Side-chain requirements for a minibinder against PTS sorbitol transporter subunit IIA

The target, PTS sorbitol transporter subunit IIA from an unclassified Lactobacillus, has the sequence: MEFKTKITRIGSDALKAEDQMIVLFGTAVTDEIAEVSLGQEFIDPSTQKKFTIEAGDSILIGSKKYLVNYVGRMTQENMRSIGHVNLIFNTTDNHLASAVYLDGEMDPADISLGTIITYAKS

The starting design, a 72-residue minibinder, has the sequence: NEEEEKELIKKLRKILEKVLKYAEENGVPDEKLEQMREVFDEVVANIDEFSKKKAKVRLWDNLMEVLGLPIQ

Co-folded model of the target and the binder:
Amino acid sequence: MEFKTKITRIGSDALKAEDQMIVLFGTAVTDEIAEVSLGQEFIDPSTQKKFTIEAGDSILIGSKKYLVNYVGRMTQENMRSIGHVNLIFNTTDNHLASAVYLDGEMDPADISLGTIITYAKS
Amino acid sequence: NEEEEKELIKKLRKILEKVLKYAEENGVPDEKLEQMREVFDEVVANIDEFSKKKAKVRLWDNLMEVLGLPIQ
């Protein structure tokens, strides 16, 4: 089972290559968080409460595929409730509770309004 | 730089105090309130290693972990 979201908002400070981190929310947030985050919306909203993810799965940003190395313990709950996850690239040394750790570099050019993010089972 | 770091710390401290007041009014134990202050102090002590985004994310992540769900 796959889960797909679409990028609906891009904060003015959300896409900096040096951060190697993408912060996603599916709900309204404070201005402070909105500045550093992206909005995402499940293409099929009925699937959100069924969201799952574990190490060995993949995430596609557009067509670019990343292997999931580690999943923080709050990730599934926060994705199911408020569409929140931190995507962390190229490192595992910052173990955030609501995060997915991926095996490659993030490129800000890969992300625009309307970009599809696919959360795919292995 | 030093001026940008001062402004970031000031802004984050205001947010922390609002969150702590909300949490205290809703019966969050002193031990968890203390944990939130300790994470804030860690971020401040290492502020030169944090971007503004990473500092906000670290504090938000700890808030959700301590309180179980995002605050409105």

The site combines hydrophobic target residues (M21, V23, F25, I33, V36, I82 and L96) with the acidic D19, E32 and E35 and the basic R73. The binder meets it mainly through helix 3, with further contacts from I15 in helix 1 and P70 in the C-terminal loop. All structures and binding effects described here are computed rather than measured.

1. V57K, compared with the starting design, is predicted to reduce affinity for the target. Binder V57, in helix 3, rests against target M21 and V23, and the mutant cannot be placed reliably. A charged amine is probably a poor match for these nonpolar neighbours.

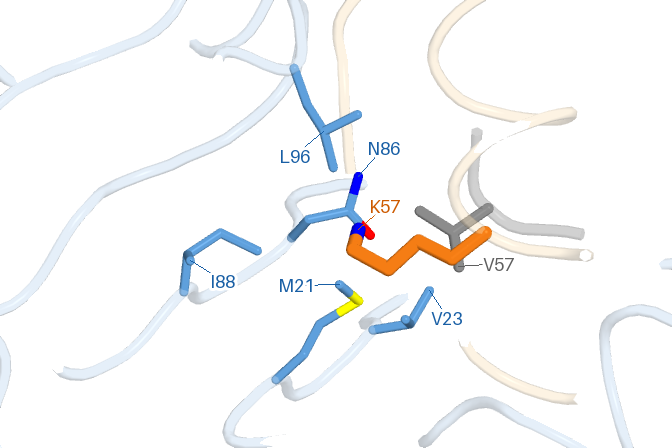
V57K overlaid on the earlier pose near target M21, V23 and L96, with the old side chain gray, the new one orange and target residues blue. Here and below, any dashes link polar atoms that lie close in one sampled model; the text counts only contacts that most of the models share.

2. Against the starting design, K53F is predicted to make a poorer binder. Binder K53, in helix 3, hydrogen-bonds to the backbone of target A14 and M21, forms a salt bridge with D19 and lies against M21 and V36. The mutant's pose is uncertain, but a phenyl ring can supply neither polar interaction, which may explain the loss.

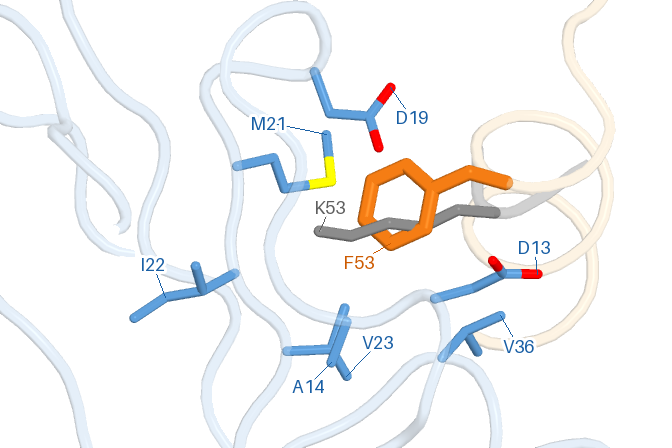
K53F among target A14, D19, M21 and V36.

3. If K53G is tested, it should come out behind the starting design. No dependable complex emerges. Glycine removes both the amine and the aliphatic stem that lay along the target, and it may also loosen the helix.

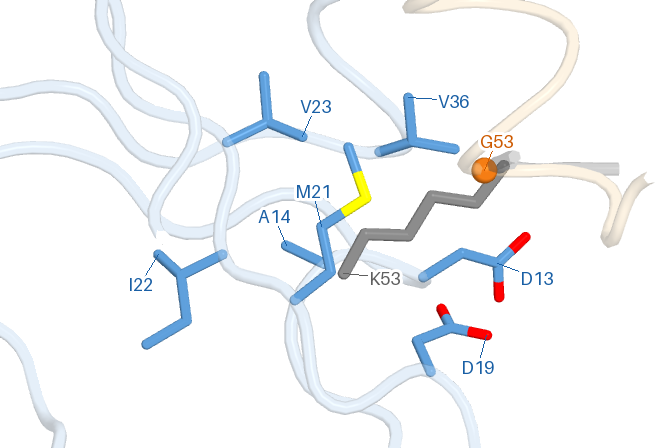
K53G with target A14, D19, M21 and V36.

4. K14N+E65A can be thought of as a large predicted upgrade to binding, and both edits are carried forward. In helix 1, K14 has no steady partner, whereas N14 hydrogen-bonds to target E32. In helix 3, the salt bridge from E65 to target R73 gives way to an alanine that only grazes R73 and A97. Binder I15 and K18 gain contacts with target I33 and T30 respectively, while K53 loses its salt bridge to target D19 and K54 leaves target M21. Closer engagement of helix 1 may contribute, but neither edit can be credited alone.

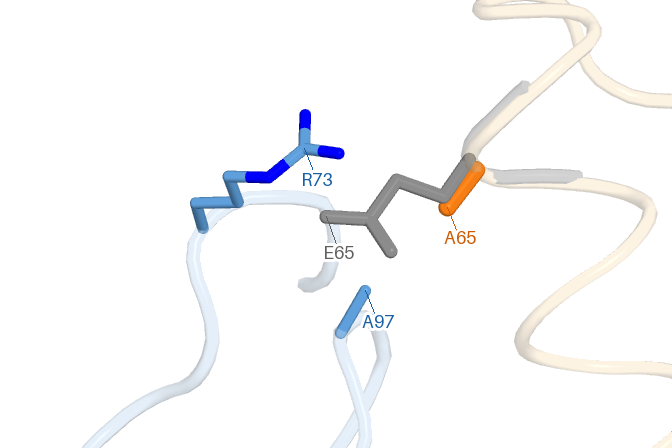
E65A beside target R73 and A97.

5. V57W+D61Q, compared with the best design so far, is predicted to reduce affinity sharply. Binder V57 touches target M21, V23 and L96, while D61, a turn further along, lies against L96 and A97 and hydrogen-bonds to the backbone of A97 and S98. The mutant has no reliable pose. Crowding by tryptophan and disruption of the hydrogen bonds are both plausible.

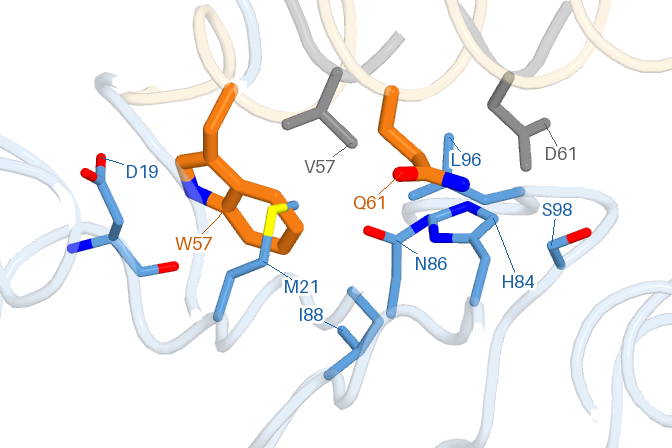
V57W+D61Q overlaid on the earlier pose near target M21, L96 and S98.

6. Against the best design so far, D61S is predicted to make a much poorer binder. Its placement on the target is unresolved. Serine is shorter than aspartate and uncharged, so it probably cannot reproduce the carboxylate's hold on the backbone of target A97 and S98.

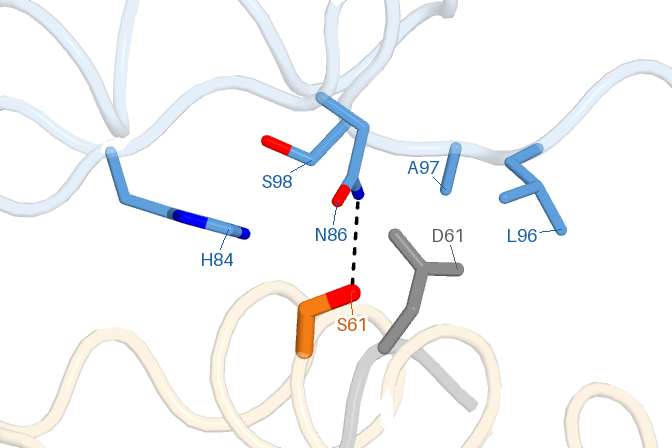
D61S beside target L96, A97 and S98.

7. If M64S is tested, it should come out far behind the best design so far. Binder M64, in helix 3, makes no persistent contact with the target, yet the mutant lacks a convincing binding mode. The contacts do not explain this result.

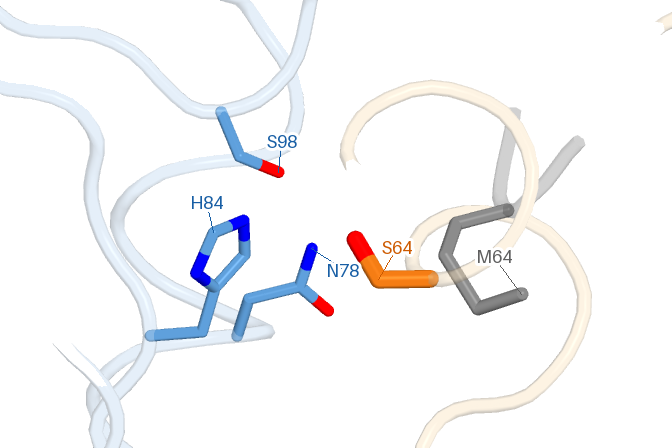
M64S near target N78, H84 and S98.

8. S51I amounts to a large predicted downgrade to binding. Binder S51, in the loop just before helix 3, hydrogen-bonds to target D19, and the mutant cannot be positioned with confidence. Isoleucine has no hydroxyl and would presumably bring nonpolar bulk close to that carboxylate.

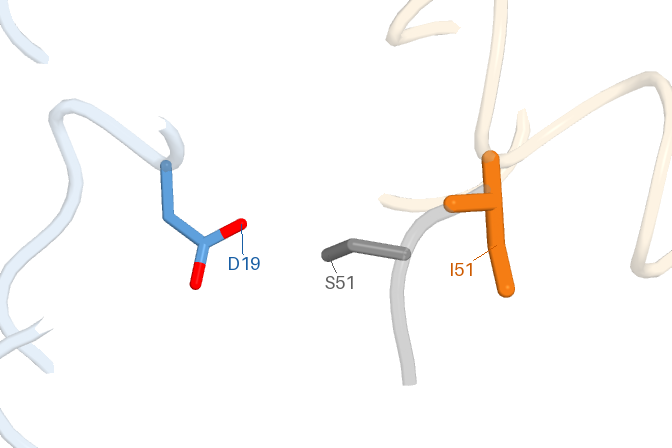
S51I overlaid on the earlier pose beside target D19.

9. W60K+I71M, compared with the best design so far, is predicted to reduce affinity greatly. Binder W60, in helix 3, covers target F25, I33, I82 and H84, whereas the loop residue I71 only brushes I82. No trustworthy pose is found. Replacing a broad aromatic face with a charged chain is the likelier cause, although the edits are not separated.

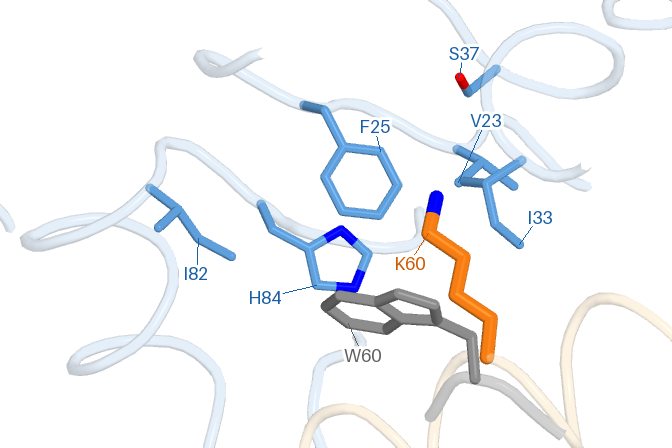
W60K overlaid on the earlier pose among target F25, I33, I82 and H84.

10. Against the best design so far, D61E is predicted to make a far weaker binder. Glutamate keeps the charge and adds just one methylene, yet the complex becomes uncertain. This suggests that bonding to the backbone of target A97 and S98 depends on exactly where the carboxylate sits.

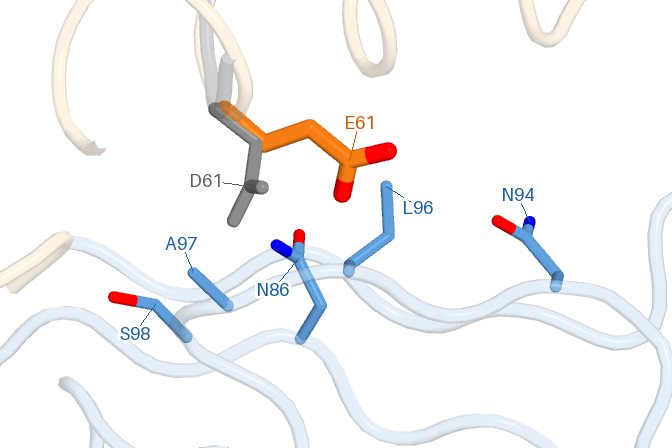
D61E overlaid on the earlier pose near target L96, A97 and S98.

11. If V57I is tested, it should come out about level with the best design so far. Isoleucine keeps the contacts with target M21 and V23, gives up L96 and reaches I33 and V36. The surface appears to accept either branched hydrophobic side chain, and V57 is retained.

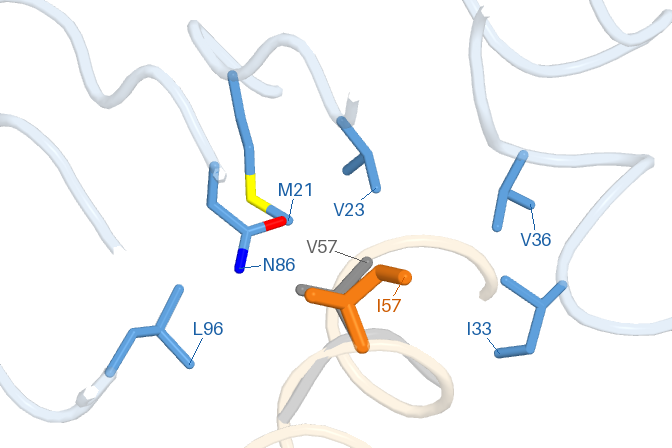
V57I among target M21, V23, I33, V36 and L96.

12. N14R+N62M can be regarded as a predicted downgrade to binding. Binder R14 replaces the hydrogen bond to target E32 with a salt bridge, and in helix 3, M62 loses the faint contact that N62 makes with target L96. Binder K53 also regains its salt bridge with target D19. These contacts offer no clear explanation, but added salt bridges evidently do not guarantee improvement.

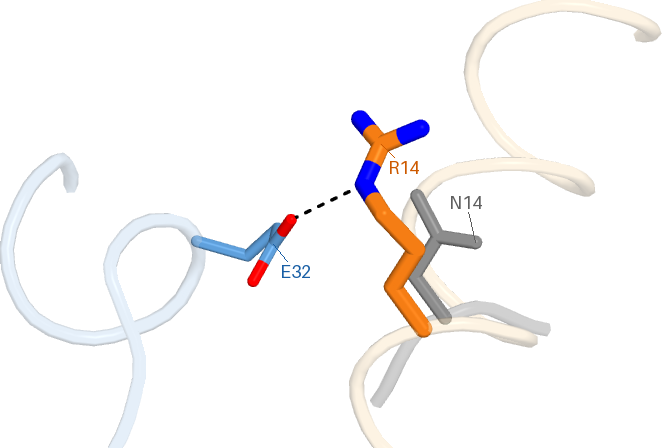
N14R beside target E32.

13. A65G, compared with the best design so far, is predicted to reduce affinity severely. Binder A65 has only marginal contact with target R73 and A97, but without its methyl group the pose is poorly defined. Glycine's weak preference for helices seems a likelier cause than lost packing.

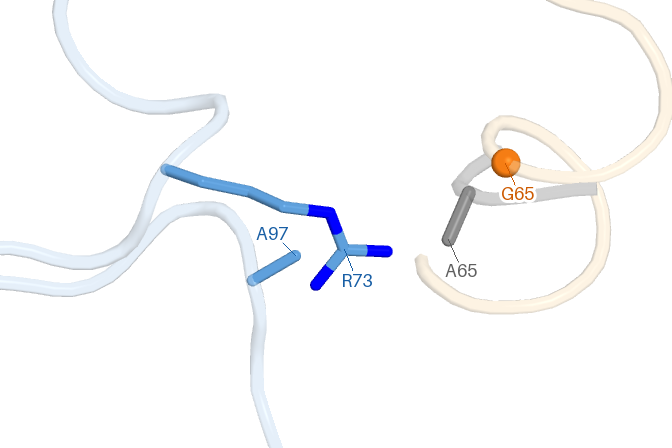
A65G beside target R73 and A97.

14. Against the best design so far, L69A+P70R is predicted to make a poorer binder. In the binder's C-terminal loop, L69 skims target E77 and P70 sits against S81 and I82. Neither replacement holds a steady contact. Detachment of this segment probably outweighs the restored salt bridge between binder K53 and target D19, though each edit's share is unknown.

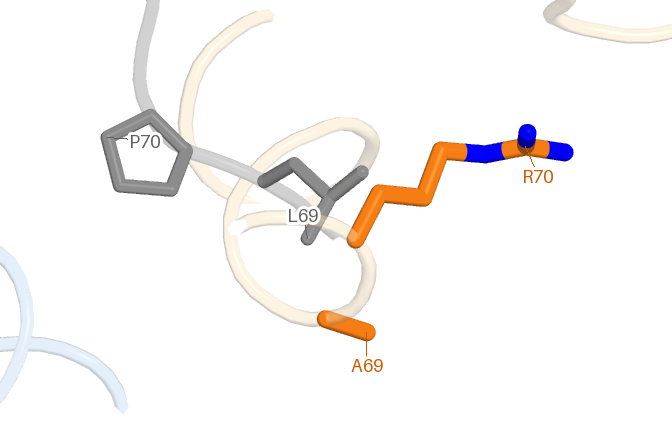
L69A+P70R, with the old binder overlaid on the new pose and no target residue near enough to draw.

15. If D61T is tested, it should come out far behind the best design so far. The mutant yields no credible pose, and the branched, neutral threonine presumably cannot engage the backbone of target A97 and S98 as aspartate does. Together with serine and glutamate, it points to a need for both charge and length to match.

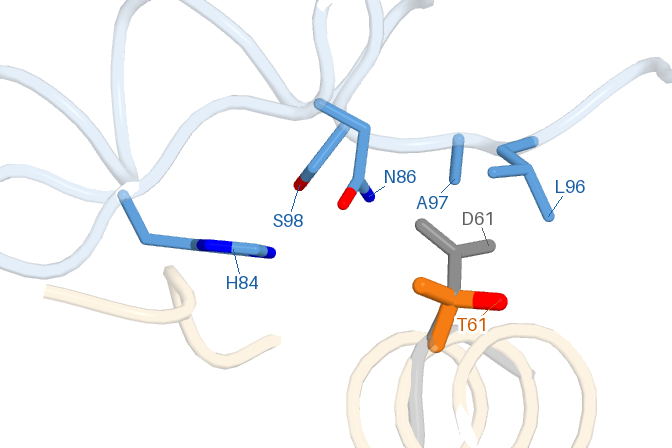
D61T overlaid on the earlier pose near target L96, A97 and S98.

16. K56L can be thought of as a predicted upgrade to binding, and it is carried forward. Binder K56, in helix 3, forms a salt bridge with target E35 and touches V36, and leucine keeps only the latter contact. Binder K52, a turn away, now pairs with target D13 and E35 and also meets V36. Leucine plausibly suits the valine better, while K52 takes over the charge pairing.

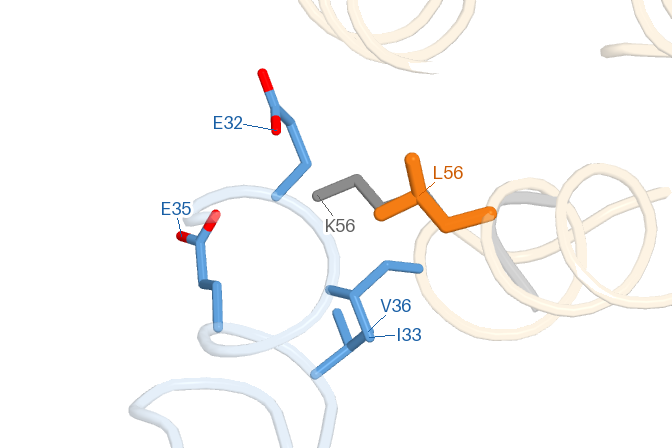
K56L among target E32, I33, E35 and V36.

17. K11M, compared with the best design so far, is predicted to roughly preserve affinity. Binder K11, in helix 1, lies along target E32 and forms a salt bridge with E35. Methionine keeps the packing without the bridge, and binder L56 gains contact with target E32. The bridge seems dispensable or compensated, and the edit is not kept.

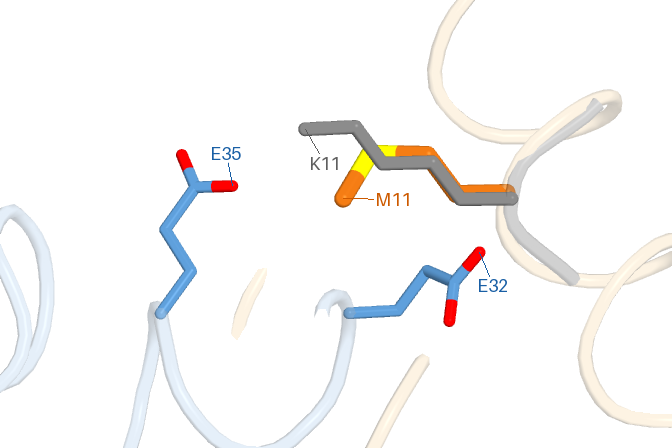
K11M beside target E32 and E35.

18. Against the best design so far, M64S is predicted to make a better binder, and it is carried forward. Where M64 has no steady partner, S64 lightly touches target M74 and N78, which hardly explains the gain. The same edit is strongly unfavourable in mutant 7, whose background differs only in lacking K56L. Its effect therefore appears to depend on position 56, perhaps through the seating of helix 3.

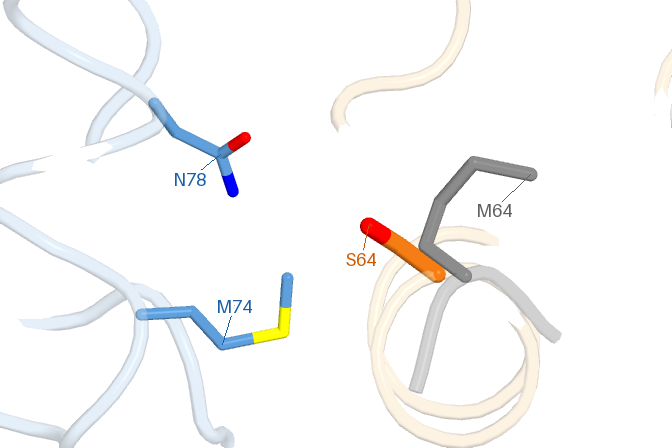
M64S near target M74 and N78.

19. If P70M is tested, it should come out far behind the best design so far. Methionine still meets target S81 and I82 and exchanges E77 for N78, while binder K18 loses contact with target T30. Since local packing largely survives, proline's value may lie in restraining the loop, which would also fit mutant 14.

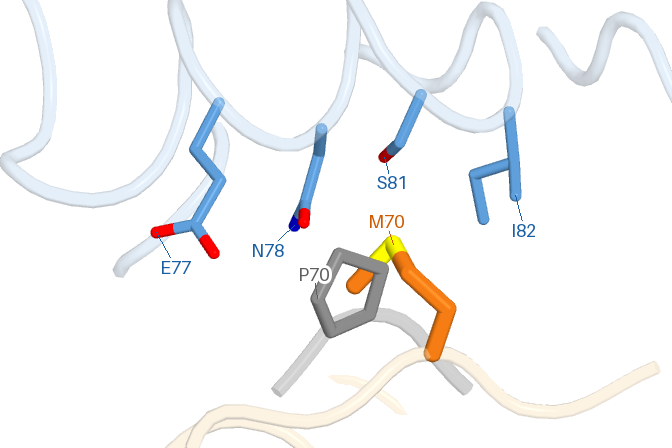
P70M among target E77, N78, S81 and I82.

The best design overall is mutant 18, K14N+K56L+M64S+E65A, which has a confidently modelled interface and is predicted to bind far better than the starting design. Its sequence is: NEEEEKELIKKLRNILEKVLKYAEENGVPDEKLEQMREVFDEVVANIDEFSKKKALVRLWDNLSAVLGLPIQ

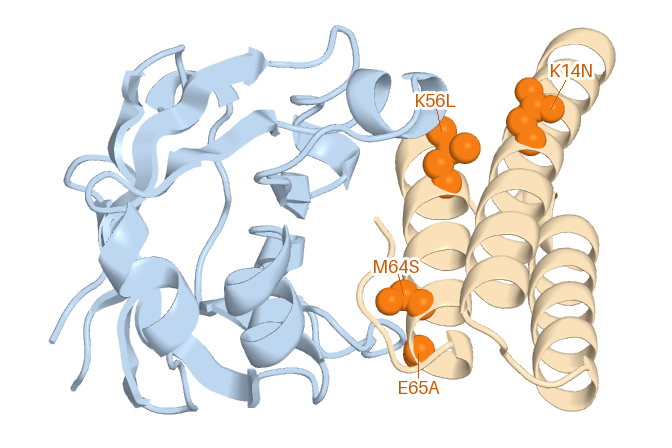
The final complex, with the target pale blue, the binder pale orange and the side chains that differ from the start as orange spheres.

The predictions favour a binder whose helix 3 sets hydrophobic side chains between precise polar anchors. At one end, binder S51 bonds to target D19 and K53 to the backbone of A14 and M21. Further along, D61 bonds to the backbone of target A97 and S98, and no substitute tried matches it. Between them, the preference is for leucine at 56 against target V36, valine or isoleucine at 57 against M21 and V23, and probably tryptophan at 60 against F25 and I33.

Around this centre, the predictions favour N14 and A65 taken together, with helix 1 engaging target E32, and proline at 70 against target S81 and I82. Serine at 64 is favoured only alongside L56. They disfavour lysine at 57, glycine at 53 or 65, and nonpolar replacements at 51 or 53. Salt bridges alone are a poor guide, since designs that give one up can still improve and designs that gain one can fall behind.